# Fitting a helical minibinder to Cgl2188

A tryptophan on a loop offers its broad ring to any approaching protein. It marks our site on the target, the probable endopeptidase Cgl2188 from Corynebacterium glutamicum.

Target sequence: AEVVVPGTGISVDIAGIETTPGLNNVPGIDQWIPSLSSQAAPTAYAAVIDAPAAQAAPAASTGQAIVDAARTKIGSPYGWGATGPNAFDCSGLTSWAYSQVGKSIPRTSQAQAAQGTPVAYSDLQAGDIVAFYSGATHVGIYSGHGTVIHALNSSTPLSEHSLDYMPFHSAVRF

Starting binder, 87 residues: SRRKEMMDLFDDLMDQFDDEMEEALDDGDLDEMADIFKDRFIEMISIYRSYMGEDEDDEDILDLFIDGLTHFMNDFQFMLMRYLRRQ

Modelled complex:
Amino acid sequence: AEVVVPGTGISVDIAGIETTPGLNNVPGIDQWIPSLSSQAAPTAYAAVIDAPAAQAAPAASTGQAIVDAARTKIGSPYGWGATGPNAFDCSGLTSWAYSQVGKSIPRTSQAQAAQGTPVAYSDLQAGDIVAFYSGATHVGIYSGHGTVIHALNSSTPLSEHSLDYMPFHSAVRF
Amino acid sequence: SRRKEMMDLFDDLMDQFDDEMEEALDDGDLDEMADIFKDRFIEMISIYRSYMGEDEDDEDILDLFIDGLTHFMNDFQFMLMRYLRRQ
Repeated sequence: AEVVVPGTGISVDIAGIETTPGLNNVPGIDQWIPSLSSQAAPTAYAAVIDAPAAQAAPAASTGQAIVDAARTKIGSPYGWGATGPNAFDCSGLTSWAYSQVGKSIPRTSQAQAAQGTPVAYSDLQAGDIVAFYSGATHVGIYSGHGTVIHALNSSTPLSEHSLDYMPFHSAVRF
Repeated sequence: SRRKEMMDLFDDLMDQFDDEMEEALDDGDLDEMADIFKDRFIEMISIYRSYMGEDEDDEDILDLFIDGLTHFMNDFQFMLMRYLRRQ
């Protein structure tokens, strides 16, 4: 099947990839492999594991504290599945930073993007969670100044990049 | 454990993929970037299939595959956006 990079004209052909067991469960995969969407019966696989509901805290006054916590971890190594304090994946960093101000948020990037209060791009404030890519497959913490603090990949220590380095998907506030 | 073994293989694959991509990006070689992406995608699928086995119902292996492929696709999109912004 053809594998297309979303929003580009770049594609590669990988024979038989569409027969991979469970491939249709990958978030946003139908935009990468359009032939899957014509076959799709949705399989509701992922269960969202929510933390127990917490009482609402004053969110606006804590956004900078969340950013400040995340900044203390710039330079930390990326760790797949890691939630700190010594290594992080993308949603591990966001969940860790929020925990530093006493807030519990979902563990995965998709759950974070789905369960927060939607925020328009023009309304972004320090501490907001920004999700990127089709399927909300990457998240970071908005700095308040046009950048995100995030755990990008295994080759890149935790860092701060311009918000426009990655295609915006959505943003939420907890 | 089998999950840990697969995770380690995915970590190694991701490290090599990212290194190759950074080099191809520095060279400005989009065709090489696409070739690396294709080859590592095929490799990731091969690893996953070897651990999933014929049962095709191991939920732990499936979850790891979903997570690993998601990271892989994110990394490529990031590298590609950096390439496109440099043009």

That tryptophan, target W80, meets binder helices 1 and 3, while helix 2 lies along the target's N-terminal segment. Each design below mutates the parent, meaning the best binder so far. All structures and binding effects here are computed, not measured.

## 1. E59W/D63I/F78W

Problem: Does the E59W/D63I/F78W variant hold onto the target as well as its parent?

Solution: No, the prediction is that it probably holds less well. Binder W59 and I63 find new contacts around target V48. But binder W78, bulkier than phenylalanine, gives up target Y165 and M166, keeping L152 and adding N153. That trade may outweigh the new packing, though no mutation is tested alone. The parent stays.

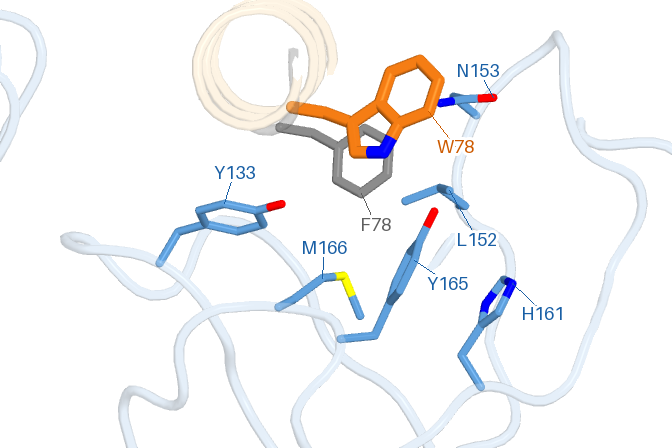
F78W near target L152, N153, Y165 and M166, with the old side chain gray, the new one orange and target residues blue. Dashes in these pictures mark polar contacts in a single prediction; only those that persist from model to model count as bonds in the text.

## 2. L64F

Problem: Does L64F weaken or strengthen binding?

Solution: Neither; predicted binding is about steady. Both side chains rest against target W80 from helix 3. Binder H71 gains contact with that ring as binder M7 loses it, suggesting that packing is merely redistributed. Leucine stays.

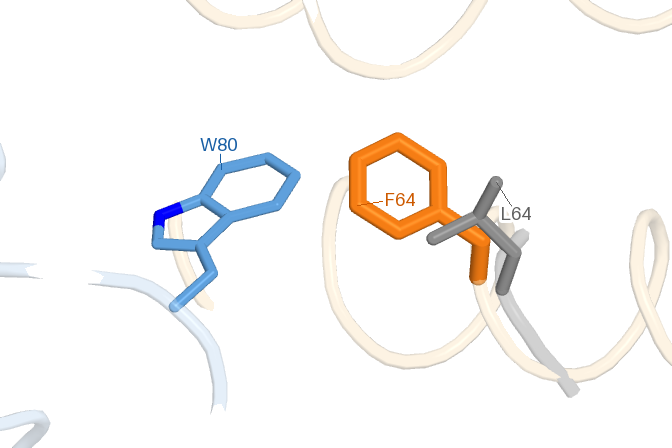
L64F beside target W80.

## 3. M14Q/N74T/R85Y

Problem: Is the interaction likely to be reinforced by M14Q/N74T/R85Y?

Solution: No, it is predicted to remain much as it is. Binder position 14 loses only a glancing touch on target S154. Binder T74 keeps a hydrogen bond to the target T137 side chain but not to its backbone. Binder Y85 gives up arginine's bonds to target D164 yet still lies against Y165. The surviving contacts may suffice, and the parent stays.

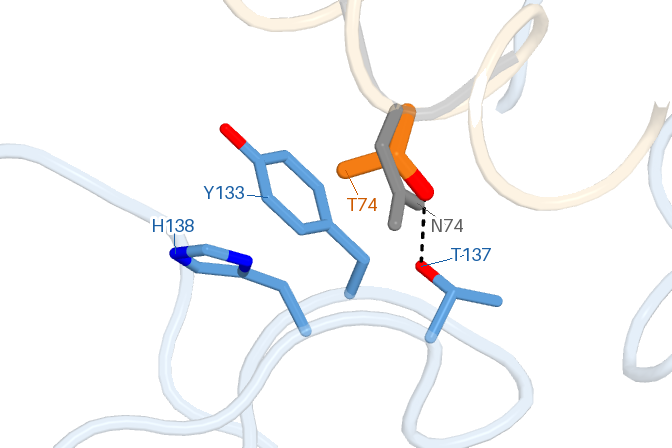
N74T with target Y133, T137 and H138.

## 4. A34I/L64M/T70W

Problem: Weaker or stronger: the binder with A34I/L64M/T70W?

Solution: Neither, by prediction. Binder I34 settles against target V12, and binder M64 keeps target W80. Binder W70 reaches beyond target T137 to V26, G28, I29 and W32, while binder F37 loses W32. A wider footprint need not make a better design, and nothing carries forward.

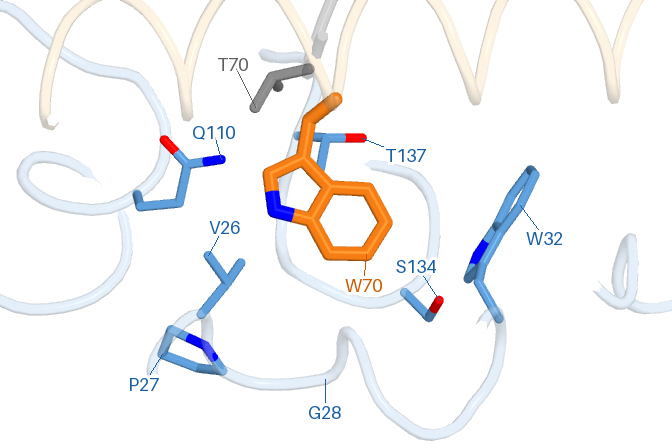
T70W with target V26, G28, W32 and T137.

## 5. D11N/Q77H/F78L

Problem: Does the D11N/Q77H/F78L variant grip as well as before?

Solution: No, its predicted grip is probably weaker. In the parent, D11 grazes target W80, Q77 meets target W32 and Y133, and F78 meets target L152, Y165 and M166. The variant cannot be placed reliably, so contacts cannot tell us which mutation matters. The parent stays.

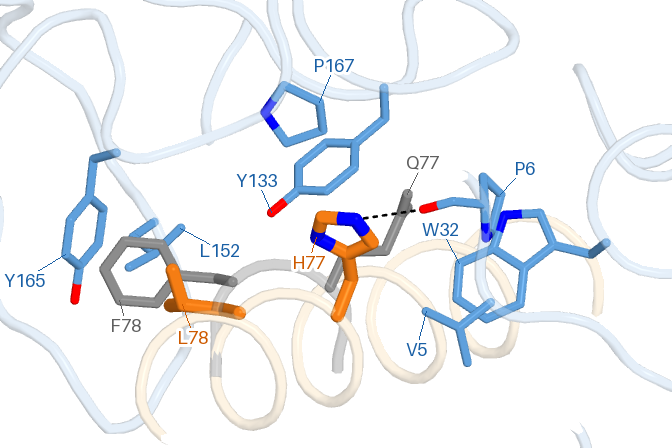
Q77H/F78L with target W32, Y133, L152 and Y165.

## 6. M14R

Problem: Does M14R weaken or strengthen binding?

Solution: Neither; computed binding hardly moves. Where methionine brushes target S154 from helix 1, arginine hydrogen-bonds to target Y78. Losses elsewhere, including the salt bridge between binder R85 and target D164, may offset that gain. Methionine stays.

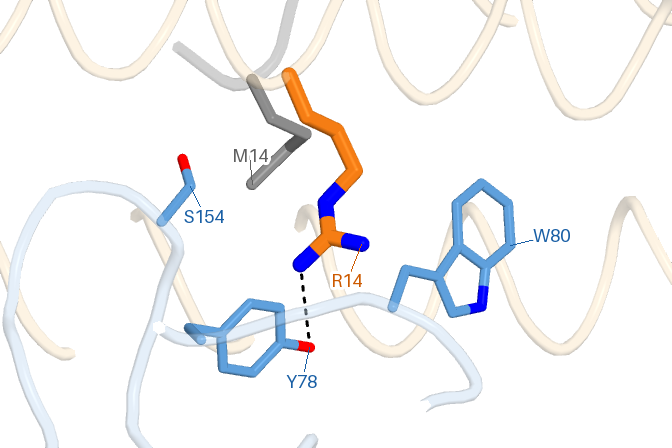
M14R with target Y78, W80 and S154.

## 7. Y48W

Problem: Is Y48W likely to reinforce the interaction?

Solution: No, the modelled interaction is left about as is. This helix 2 residue keeps its hydrogen bond to the target P21 backbone but stops packing against T20 and P21. Binder M52 now meets P21, perhaps compensating. Tyrosine stays.

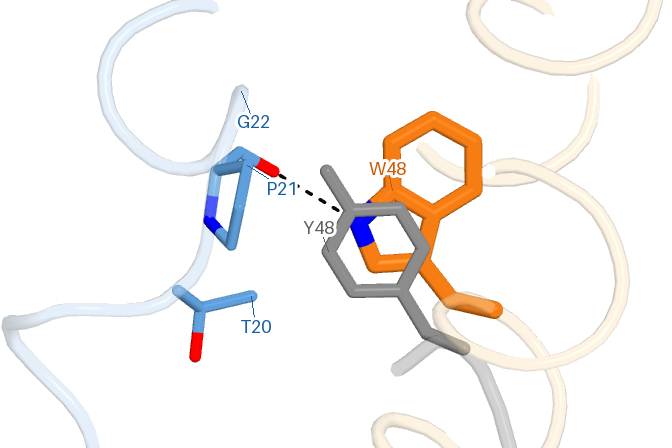
Y48W with target T20, P21 and G22.

## 8. D15I/M73L/F78L

Problem: Weaker or stronger: the binder with D15I/M73L/F78L?

Solution: Stronger, by prediction, and it becomes the parent. Binder position 15 trades a hydrogen bond to target S154 for a light touch on S155. On helix 3, L73 keeps target W32 but releases V26 and I29, while binder L78 keeps target L152 and Y165 but releases M166. Binder M81 gains target P167.

The mostly shrinking contacts do not explain the gain. Compact leucines may fit more easily, or removing a charge may lower the cost of shedding water, but we cannot separate the mutations.

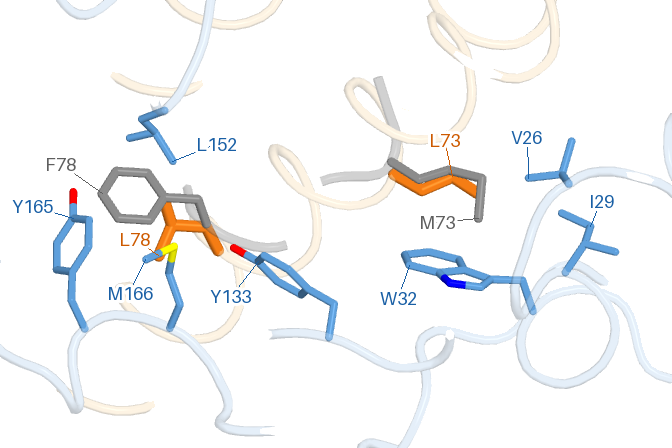
M73L/F78L with target V26, I29, W32, L152, Y165 and M166.

## 9. D18Y

Problem: Does the D18Y variant still hold onto the target as well?

Solution: Yes, and it is predicted to hold even better. Both residues lie against target S155 from helix 1, but only aspartate hydrogen-bonds to it. Why might losing a bond help? A carboxylate is costly to pull from water, whereas a neutral ring can plausibly cover the loop more cheaply. This lone mutation earns the credit and carries forward.

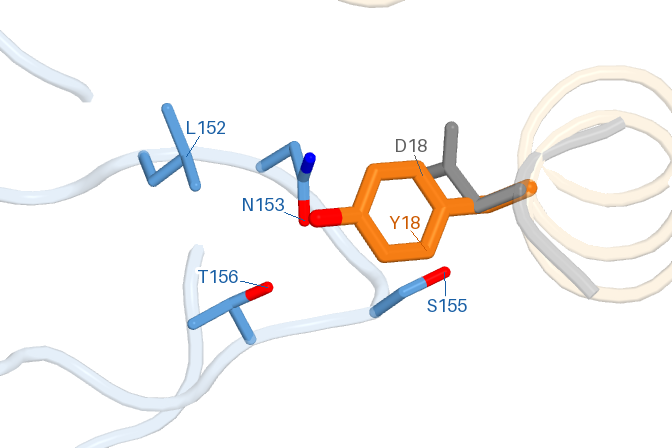
D18Y with target L152, N153, S155 and T156.

## 10. D60E/L62Y/H71F

Problem: Does D60E/L62Y/H71F weaken or strengthen binding?

Solution: It greatly weakens predicted binding, and no trustworthy bound arrangement emerges. In the parent's helix 3, D60 has no lasting contact, L62 sits against target G22, and H71 hydrogen-bonds to target Y78. Tyrosine might crowd the glycine, and phenylalanine cannot make histidine's bond, but either explanation is conjecture. The parent stays.

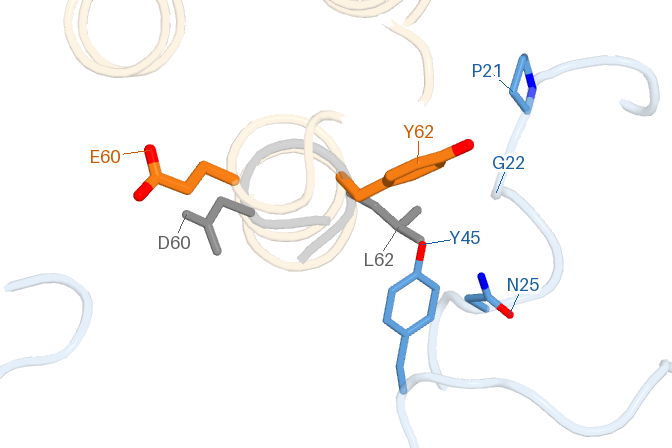
D60E/L62Y with target P21, G22, N25 and Y45.

## 11. D11F/L62Y/D75T

Problem: Is the interaction likely to be reinforced by D11F/L62Y/D75T?

Solution: No, it is predicted to be severely undermined. The parent's D11 hydrogen-bonds to target W80 and S154, and its D75 to target N153; the variant's placement is too uncertain to read. Sharing L62Y with the previous design makes that mutation a suspect, although disrupted polar contacts could also be responsible. The parent stays.

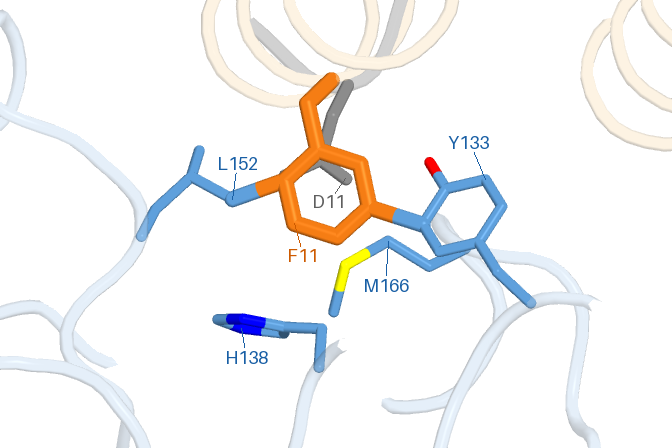
D11F, with the old binder overlaid on the new pose, near target Y133, H138, L152 and M166.

## 12. R85M

Problem: Weaker or stronger: the binder with R85M?

Solution: Weaker, by prediction. Near the end of helix 3, arginine hydrogen-bonds to the target D164 backbone, whereas methionine finds no stable partner. Tyrosine, tolerated in design 3, still reaches target Y165, so some attachment to this loop may matter more than charge. Arginine stays.

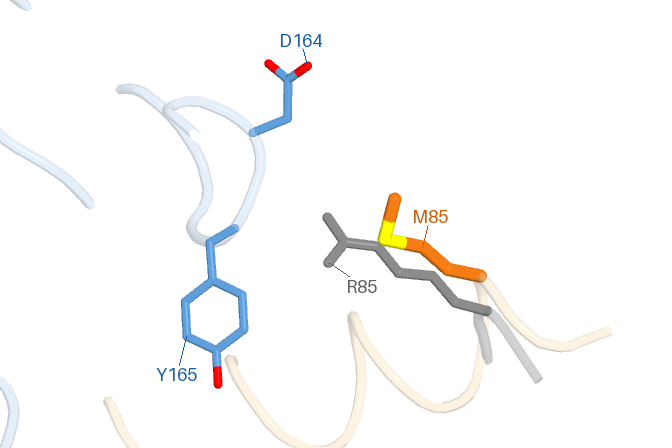
R85M with target D164 and Y165.

## 13. D8R/A34L/I45V

Problem: Does the D8R/A34L/I45V variant hold on as well as before?

Solution: Yes, and slightly better in the prediction, so it becomes the parent. Binder position 8 has no lasting contact either way. On helix 2, L34 meets target I10 where alanine only grazes V12, and binder V45 keeps target T20 while adding I17. Binder L84 also reaches target I10. Better coverage of this nonpolar stretch may help, though no mutation is isolated.

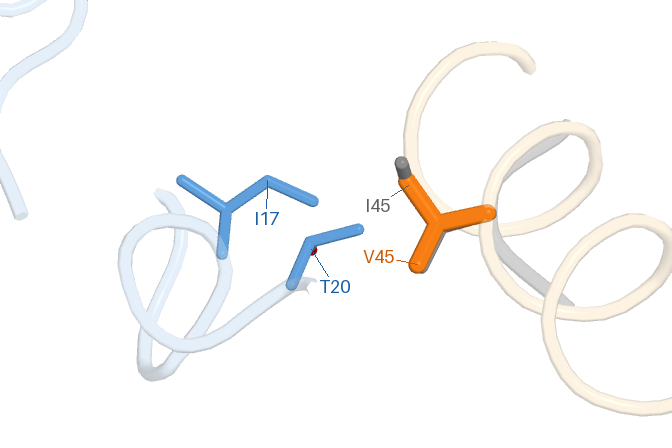
I45V with target I17 and T20.

## 14. Y18D/L78F/L80I

Problem: Does Y18D/L78F/L80I weaken or strengthen binding?

Solution: It weakens computed binding. Binder D18 regains its hydrogen bond to target S155, binder F78 swaps target Y165 for M166, and binder I80 keeps target V5 and I10 but loses T8. Undoing D18Y, beneficial on its own, plausibly explains part of the decline. The parent stays.

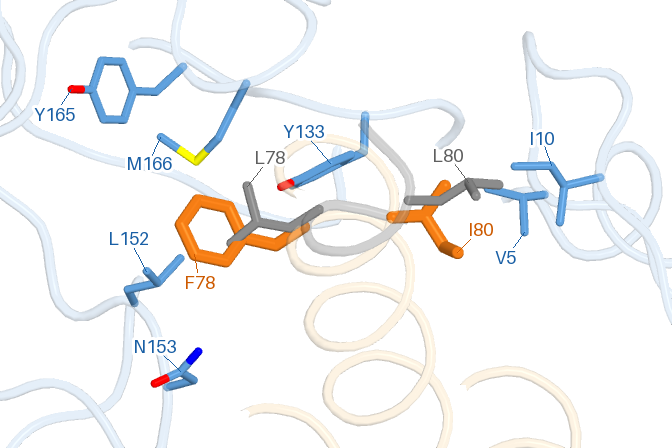
L78F/L80I with target V5, I10, L152, Y165 and M166.

## 15. L34F/L73W/R85T

Problem: Is L34F/L73W/R85T likely to reinforce the interaction?

Solution: No, it is expected to undermine it. Binder F34 adds target V5, and binder W73 adds target V26 and I29. However, binder T85 loses the bond to target D164, and binder K38 lets go of target D13 and I14. The larger rings may shift helix 2, and the loss at position 85 echoes R85M. The parent stays.

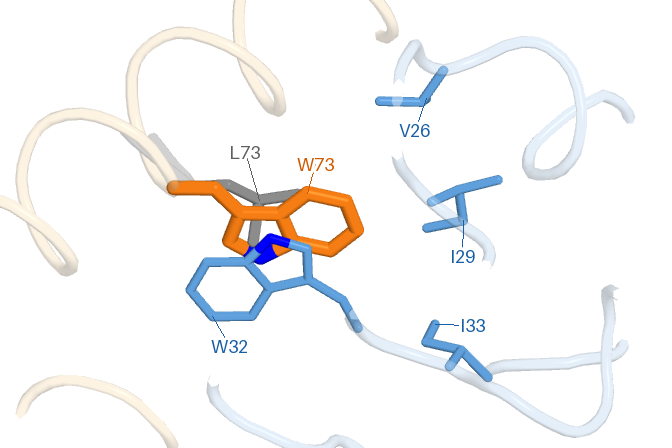
L73W with target V26, I29, W32 and I33.

## What does this target want?

The best binder is design 13, carrying D8R/D15I/D18Y/A34L/I45V/M73L/F78L. It is predicted to bind far better than the start, with moderate confidence in the modelled interface.

Final sequence: SRRKEMMRLFDDLMIQFYDEMEEALDDGDLDEMLDIFKDRFIEMVSIYRSYMGEDEDDEDILDLFIDGLTHFLNDFQLMLMRYLRRQ

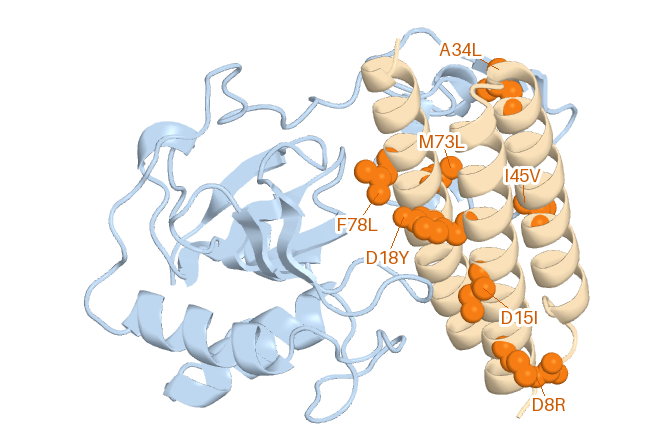
The final complex, with the target pale blue, the binder pale orange and side chains that differ from the start as orange spheres.

The predictions favor a broad hydrophobic face. Binder L34, F37, F41, V45, F65, L73, F76 and L80 cover the target's N-terminal segment from V3 to W32. Binder M7, F10 and L64 meet target W80, while binder L78 meets target L152 and Y165. Several of these positions are never varied, so their roles rest on modelled contacts alone.

At binder position 18, the predictions prefer tyrosine to aspartate, and at 85 a side chain that reaches target D164 or Y165. Less directly, they favor leucines at binder positions 34, 73 and 78, and retaining the hydrogen bonds of binder D11, H71 and D75.

They argue against methionine at 85 and, more tentatively, tyrosine at 62 or tryptophan at 73 or 78. Nor do they reward bulk for its own sake: designs with large new rings at binder positions 48, 64 or 70 bring no predicted gain.